# Nanobody changes at the surface of a bacterial cupin

The target was a bacterial protein containing a cupin type-2 domain.

Target sequence: MKEAKVSRKVFCTQLKGSQRFLRLLGDSNKVKGLKAGLVTLKPKESMGEHKTENKEEALIILKGSAMAYFGKNHKLKIPENSFVFIPPETLHNIKNCGSKILQYVYVTAQVVFSKSR

Starting nanobody: QVQLVESGGGLVQAGGSLRLSCAASGFTISTVNSHWYRQAPGKEREWVAAIYRYDGSTHYADSVKGRFTISRDNAKNTVYLQMNSLKPEDTAVYYCNVNRIDGDYDFEEYWGQGTQVTVSS

In silico complex, binder last:
């Protein structure tokens, strides 16, 4: 049981495809601290409003550009090849307001120092 | 079982108004982001309006801003689209869409079957 909770193997996966969501790293990989995936949004699509909860989130924009909304009055245009950090308990919504495909990687990690995992 | 049922469509003269309803069952409408989309014959489906889960914020496509209002009634488990000053260009099948995503990126999405709106000149 203890050995099965943490992965000890390096692996590599090419970021291919046009699926709306592709989980790259999560519980099924026996990874304790990180979750990650690839998001592909067609023009005008959005992820929908959600919160980071007890996690930190990073986004890496691979193709296209995003409009990120942080509640009603805060939006940020994020061009291709950008890195974005989103702290815990942050309401956000990522939308493709452009005319091209938006593709990005998300990575989340649970906050360790002040909360149980 | 999750269902979304649109109603309120019909034939209306240009300049008129209609109110569309999207009644939800199998889940609570306040736990999802809600959208209206529309599709005109021979065209791609396009986004029209959204009302978001947490802050209830509303967003609109430029072509409908100032004319359409999305709203949510949690007691009736229903999302509405009030459409005023209708134009022939608004003629389409209107679809209700909802989604939910959490901090782990677990994603759920559902669509209604649509209701026809026809605006005559």
């Amino acid at each position: 049981m203890k050995e099965a909770k943490v992965s000890r193997k390096v692996f590599c996966t090419q970021l291919k495809g046009s699926q709306r969501f592709l989980r790259l790293l999560g519980d099924s990989n026996k990874v304790k601290g990180l979750k990650a995936g690839l998001v592909t949004l067609k023009p005008k699509e959005s992820m929908g409003e959600h919160k980071t909860e007890n996690k930190e989130e990073a986004l890496i924009i691979l193709k296209g550009s995003a409009m990120a909304y942080f509640g009603k009055n805060h939006k940020l245009k994020i061009p291709e090849n950008s890195f974005v950090f989103i702290p815990p308990e942050t309401l956000h919504n990522i939308k493709n307001c452009g005319s091209k495909i938006l593709q990005y990687v998300y990575v989340t990690a649970q906050v360790v120092f002040s909360k149980s995992r | 079982q999750v269902q979304l049922v649109e109603s309120g469509g019909g034939l209306v003269q240009a300049g008129g108004s209609l109110r569309l309803s999207c009644a939800a069952s199998g889940f609570t409408i306040s736990t999802v982001n809600s959208h209206w989309y529309r599709q005109a014959p021979g065209k791609e489906r396009e986004w029209v309006a959204a009302i978001y889960r947490y802050d209830g914020s509303t967003h609109y496509a430029d072509s409908v801003k100032g004319r359409f209002t999305i709203s949510r009634d949690n007691a009736k488990n229903t999302v509405y689209l009030q459409m005023n000053s209708l134009k022939p260009e608004d003629t389409a099948v209107y679809y209700c869409n909802v989604n939910r995503i959490d901090g782990d990126y677990d994603f759920e999405e559902y669509w209604g079957q649509g209701t026809q709106v026809t605006v005559s000149s």

The site centred on a target loop running through Met47, Gly48, Glu49 and His50, beside strands carrying aromatic residues (Phe21, Tyr106) and charged ones (Arg23, Lys35, Lys55, Glu57). Numbering ran sequentially along each chain, without an antibody scheme. All structures and binding changes here were computational predictions, not experimental observations. The starting nanobody served as the first baseline.

## Y52L, D102N, D104E and Y105R

In the binder's CDR2, Tyr52 lay against target Glu49 and Asn93. In CDR3, Asp102 grazed the target, Asp104 formed salt bridges with target Lys35 and Lys55, and Tyr105 hydrogen-bonded to target Glu57 amid Phe21, Met47, Tyr106 and Thr108.

The mutant scored far below the baseline and could not be placed reliably. Losing the aromatic rings may have mattered, but no change was isolated.

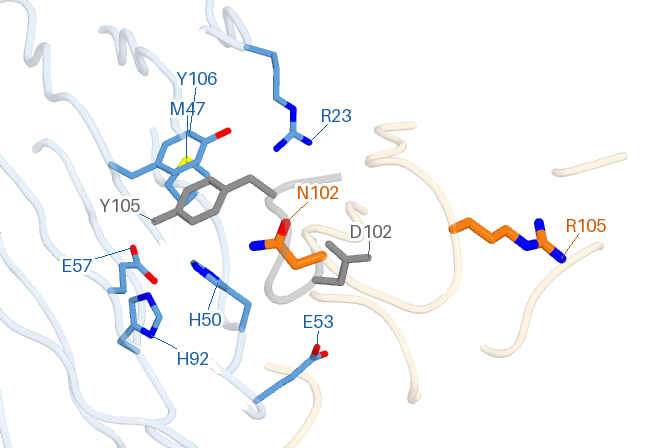
Y105R and D102N overlaid on the baseline pose near target Met47, His50 and Glu57, with old side chains gray, new ones orange and target residues blue. Here and below, any dashes link polar atoms that lie close in one sampled model; the description keeps to bonds found in a majority of the models.

## D55N

Binder Asp55 in CDR2 hydrogen-bonded through its backbone to target Glu49, bringing like charges close together.

Computed binding was essentially unchanged, and the baseline stayed. Asn55 kept the backbone bond and added a side-chain bond to Glu49, so relieving the repulsion apparently counted for little.

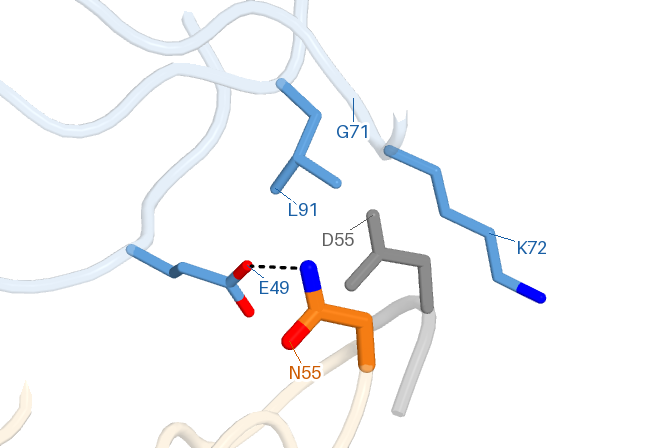
D55N beside target Glu49, Gly71, Lys72 and Leu91.

## Y52F, S57A, I101G and D106R

Binder Tyr52 rested on target Glu49 and Asn93, while its CDR2 neighbour Ser57 had no consistent partner. In CDR3, Ile101 covered target Met47 and His50, and Asp106 paired with target Arg23.

The predicted loss was large, with no dependable binding arrangement. Glycine removed a hydrophobic contact and arginine put positive charge near Arg23; either could have contributed.

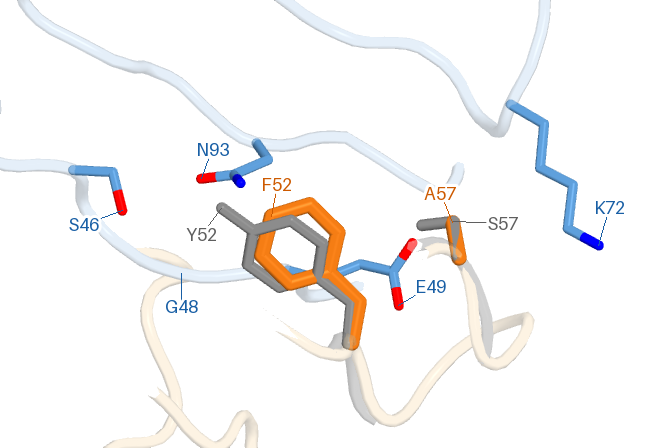
Y52F and S57A overlaid on the baseline pose near target Glu49, Lys72 and Asn93.

## Y52F, Y54K, I101F and D106N

The binder's CDR2 tyrosines both touched target Glu49, with Tyr54 extending over His50, Lys51 and Leu91. Binder Ile101 met target Met47 and His50, and Asp106 bridged to target Arg23.

The modelled interface deteriorated sharply, leaving the nanobody's position uncertain. Altered packing along the target loop and the missing salt bridge were both plausible causes.

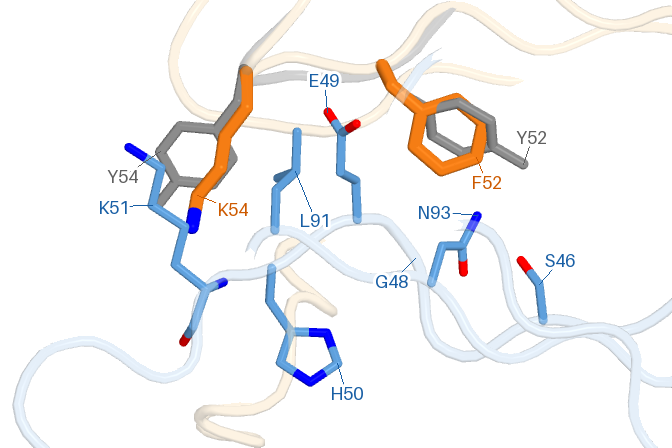
Y52F and Y54K overlaid on the baseline pose near target Glu49, His50 and Leu91.

## N33A, Y54S, S57A and D104Q

Binder Asn33 in CDR1 hydrogen-bonded to the backbone of target Glu49, and Tyr54 covered the same loop. Binder Ser57 made no lasting contact, while Asp104 paired with target Lys35 and Lys55.

Computed binding went down steeply, and no trustworthy pose emerged. Shortening side chains that gripped the loop probably hurt, although their effects could not be separated from the rest.

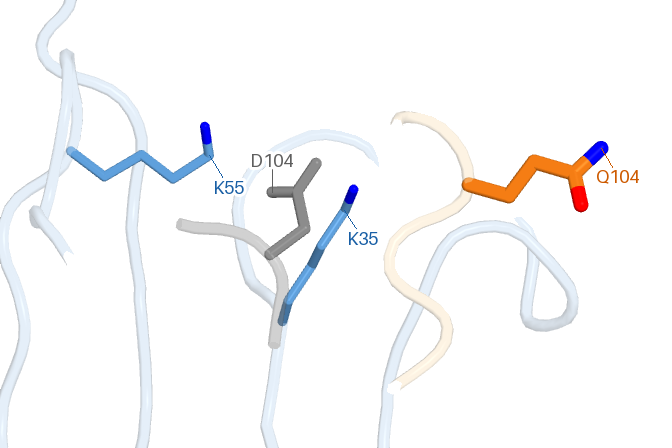
D104Q overlaid on the baseline pose beside target Lys35 and Lys55.

## H35K

Binder His35 in CDR1 only brushed target Ser46.

The modelled interaction got stronger, and this mutant became the baseline. The new lysine hydrogen-bonded to both the backbone and side chain of Ser46, probably because its longer, flexible chain reached oxygens that histidine could not. Elsewhere, binder Tyr52 gained contact with target Gly48, and binder Asp55 formed hydrogen bonds with target Lys72.

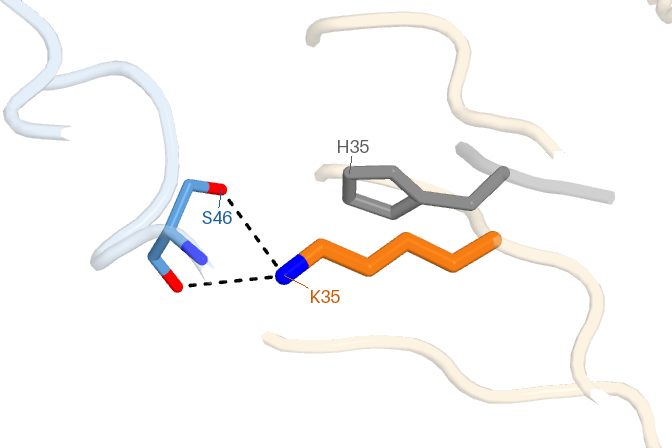
H35K beside target Ser46.

## Y105L

In this baseline, binder Tyr105 sat against target Met47, Glu57, Tyr106 and Thr108. It hydrogen-bonded to Glu57 and, through its backbone, to target Arg23.

The change brought a large predicted loss. Leu105 merely skimmed target Arg23 and Lys35, while the binder also lost hydrogen bonds to the Ser46 side chain and Lys72 of the target. Vacating the patch around Glu57, with nothing else to fill it, seemed to loosen the wider interface.

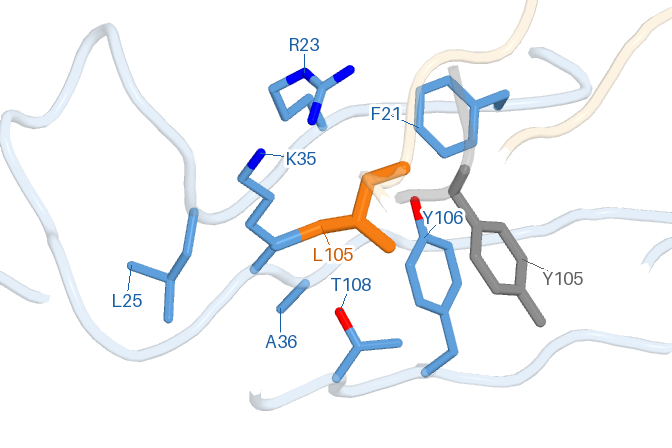
Y105L among target Phe21, Arg23, Lys35, Tyr106 and Thr108.

## I101F

Binder Ile101 in CDR3 nestled against target Met47 and His50.

With phenylalanine there, the mutant scored far below the baseline and lacked a credible pose. Hydrophobicity alone appeared insufficient; the ring was probably too bulky or differently shaped for the space.

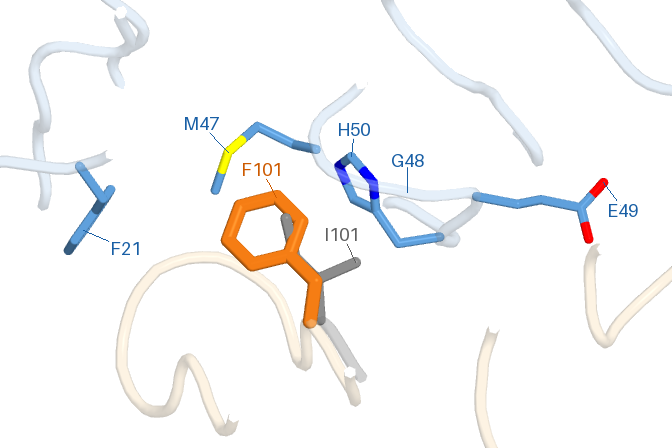
I101F near target Phe21, Met47 and His50.

## Y54S

Binder Tyr54 spread across target Glu49, His50, Lys51 and Leu91, with a backbone hydrogen bond to Glu49.

The modelled interaction became much weaker, and new contacts could not be assigned. Serine could in principle keep the backbone bond, which suggested that the broad tyrosine side chain was what mattered.

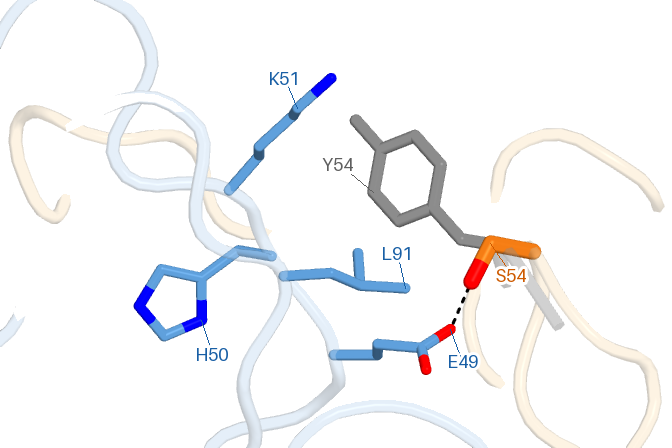
Y54S beside target Glu49, His50, Lys51 and Leu91.

## Y52F, Y54D, G56I and D102T

Binder Tyr52 now hydrogen-bonded to target Ser46 and, like Tyr54, leaned on target Glu49. Binder Gly56 lightly touched target Lys72, as Asp102 did target His50, Lys51 and Glu53.

Computed binding fell heavily, with no reliable placement. An aspartate near Glu49 and the loss of the Tyr52 hydroxyl were possible contributors.

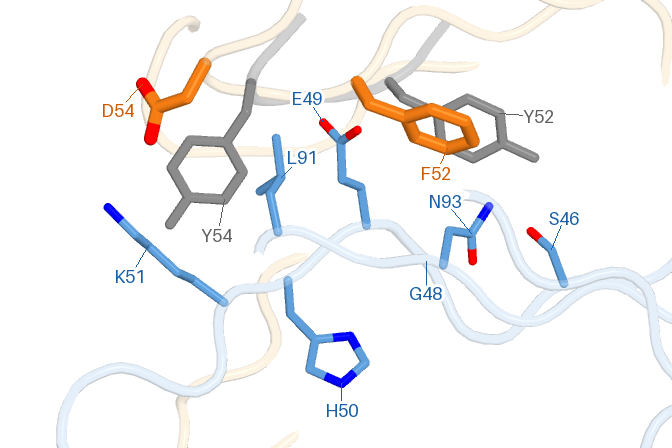
Y52F and Y54D near target Ser46, Glu49, His50 and Asn93.

## Y52D, N99V, D102S and F107V

Binder Tyr52 contacted target Ser46, Gly48, Glu49 and Asn93. In CDR3, Asn99 hydrogen-bonded to the backbone of target Met47, Asp102 made only glancing contact, and Phe107 rested on target Arg20 and Phe21.

The modelled interface deteriorated severely, and the pose was unresolved. Removing rings and a hydrogen-bonding amide while adding negative charge near Glu49 may have acted together.

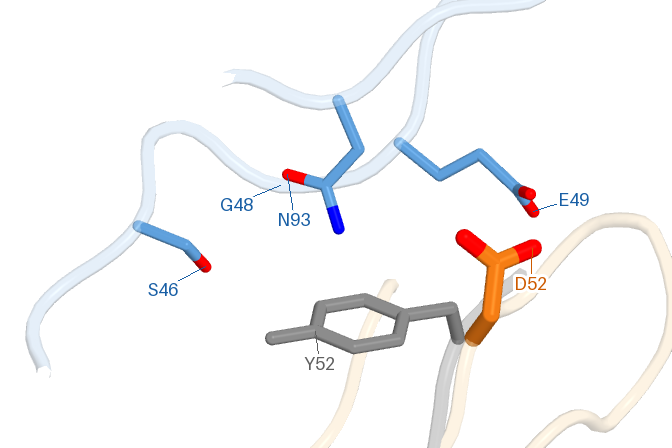
Y52D overlaid on the baseline pose near target Ser46, Gly48, Glu49 and Asn93.

## I101L

This change moved the branch point of binder Ile101, which touched target Met47 and His50.

The mutant scored below the baseline. Leu101 kept the same partners, but binder Tyr105 lost contact with Met47. Isoleucine's shape therefore seemed to support the neighbouring packing too.

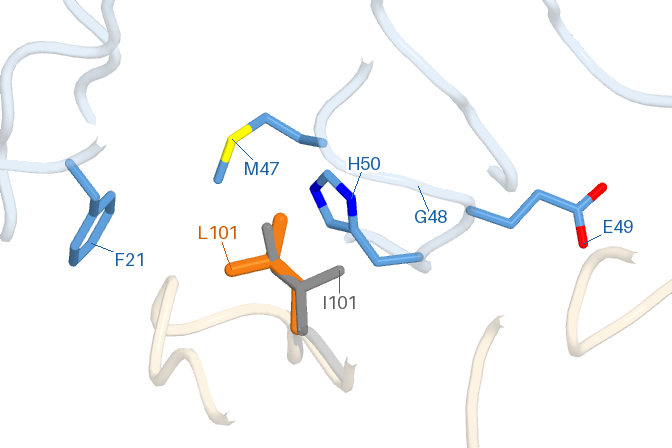
I101L near target Phe21, Met47 and His50.

## G56A, S57H, I101L and D102T

In CDR2, Gly56 grazed target Lys72 and Ser57 lay against it. In CDR3, Ile101 met target Met47 and His50, while Asp102 skirted target His50, Lys51 and Glu53.

A large predicted loss followed. Leu101 kept its partners and Thr102 gained a backbone bond to His50, but Ala56 and His57 hardly engaged the target. Binder Asn33, Tyr52 and Asp55 lost contacts with target Glu49, Asn93 and Lys72, respectively. Disturbance around CDR2 probably added to the cost of I101L.

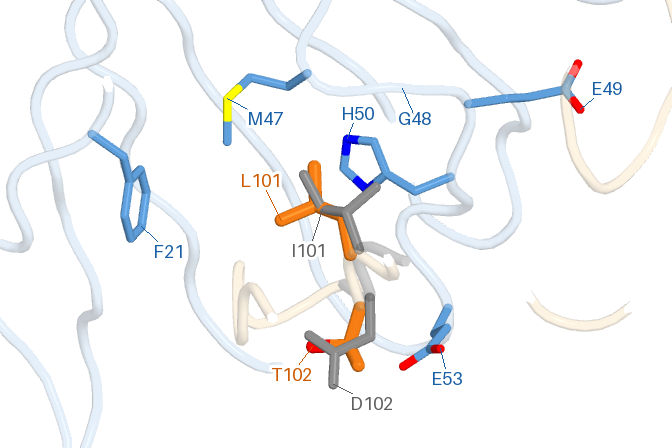
I101L and D102T near target Met47, His50 and Glu53.

## N33I

Binder Asn33 sat against target Gly48 and Glu49 and hydrogen-bonded to the latter's backbone.

Computed binding went far down, and no convincing pose remained. Isoleucine's side chain could not make that bond, and its branching may have crowded the loop.

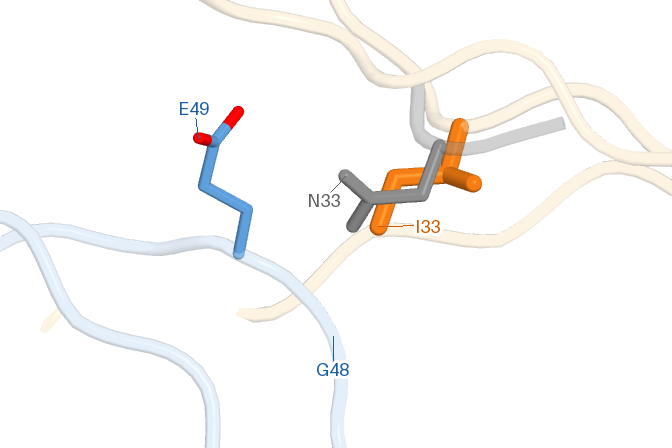
N33I beside target Gly48 and Glu49.

## D104S

Binder Asp104 formed salt bridges with target Lys35 and Lys55 and a backbone bond to target Arg23.

The mutant scored about level with the baseline and was not kept. Ser104 retained the backbone bond, touched target Lys35 and hydrogen-bonded to Lys55, while binder Gly103 gained a backbone bond with target Lys51. These neutral contacts may have offset the lost charge pairing.

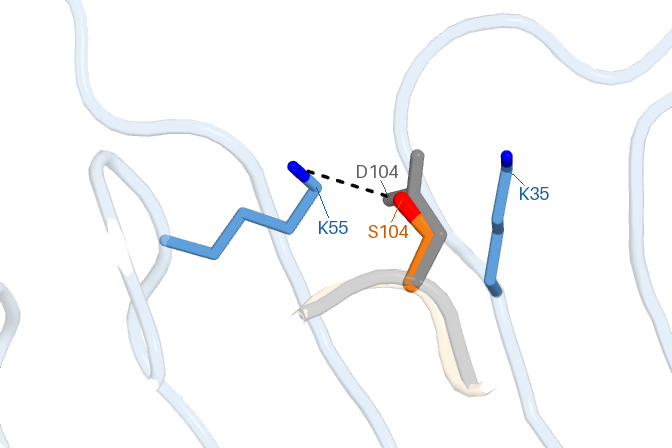
D104S beside target Lys35 and Lys55.

## D55L, H59S, G103Y and Y105V

In CDR2, Asp55 hydrogen-bonded to target Glu49 and Lys72, and His59 contacted target Tyr69 and Lys95. In CDR3, Gly103 lay loosely near target Lys51, Lys55 and Thr108, while Tyr105 occupied the patch around target Glu57.

The modelled interface improved, and all four changes entered the baseline. Tyr103 hydrogen-bonded to target His50, Glu57 and His92 and fitted against Lys51, Thr52, Lys55, Tyr106 and Thr108. Leu55 kept the backbone bond to Glu49 and nestled among target Glu49, Gly71, Lys72 and Leu91. Ser59 and Val105 made little contact. In the binder framework, Tyr37 gained hydrogen bonds to target Arg20 and Glu45, and Glu44 paired with target Lys42, although binder Tyr52, Ser57 and Asp104 gave up some contacts.

Tyr103 appeared to take over the role of Tyr105, which would explain why removing that ring was tolerated here. No single change could be credited.

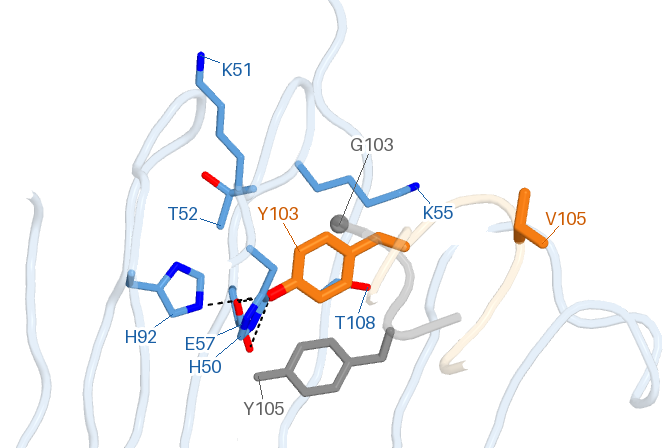
G103Y and Y105V near target His50, Lys55, Glu57 and His92.

## The resulting design and the target's preferences

The best design carried H35K, D55L, H59S, G103Y and Y105V. Its computed binding was far above that of the starting nanobody, and its interface was predicted with moderate confidence.

Final nanobody: QVQLVESGGGLVQAGGSLRLSCAASGFTISTVNSKWYRQAPGKEREWVAAIYRYLGSTSYADSVKGRFTISRDNAKNTVYLQMNSLKPEDTAVYYCNVNRIDYDVDFEEYWGQGTQVTVSS

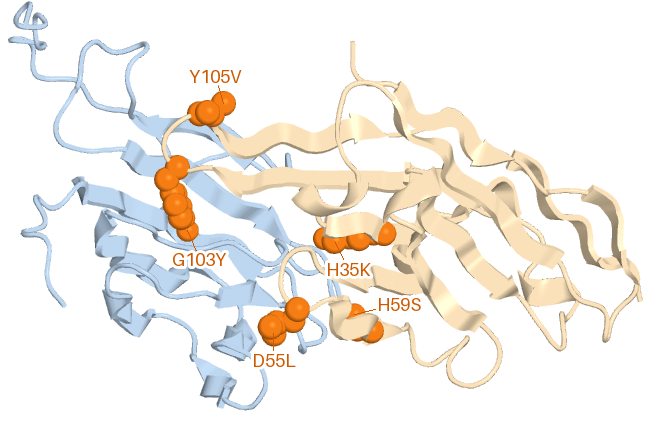
The whole final complex, with the target pale blue, the binder pale orange and side chains differing from the start as orange spheres.

The predictions favored a binder that gripped the target loop from Ser46 to His50. Single changes supported a small hydrogen-bonding asparagine at binder position 33, a long lysine donor at 35, a broad tyrosine at 54 and isoleucine at 101. The predictions also favored a tyrosine reaching target Glu57, supplied from binder position 105 or, in the best design, 103.

Binder Tyr52, Leu55, Asn99, Asp106 and Phe107 added packing, hydrogen bonds or charge pairing, but their individual worth was not isolated. Negative charge appeared dispensable at binder positions 55 and 104. The predictions argued against a branched hydrophobe at 33, a small residue at 54, reshaping Ile101, and leaving the target's Glu57 patch without a tyrosine.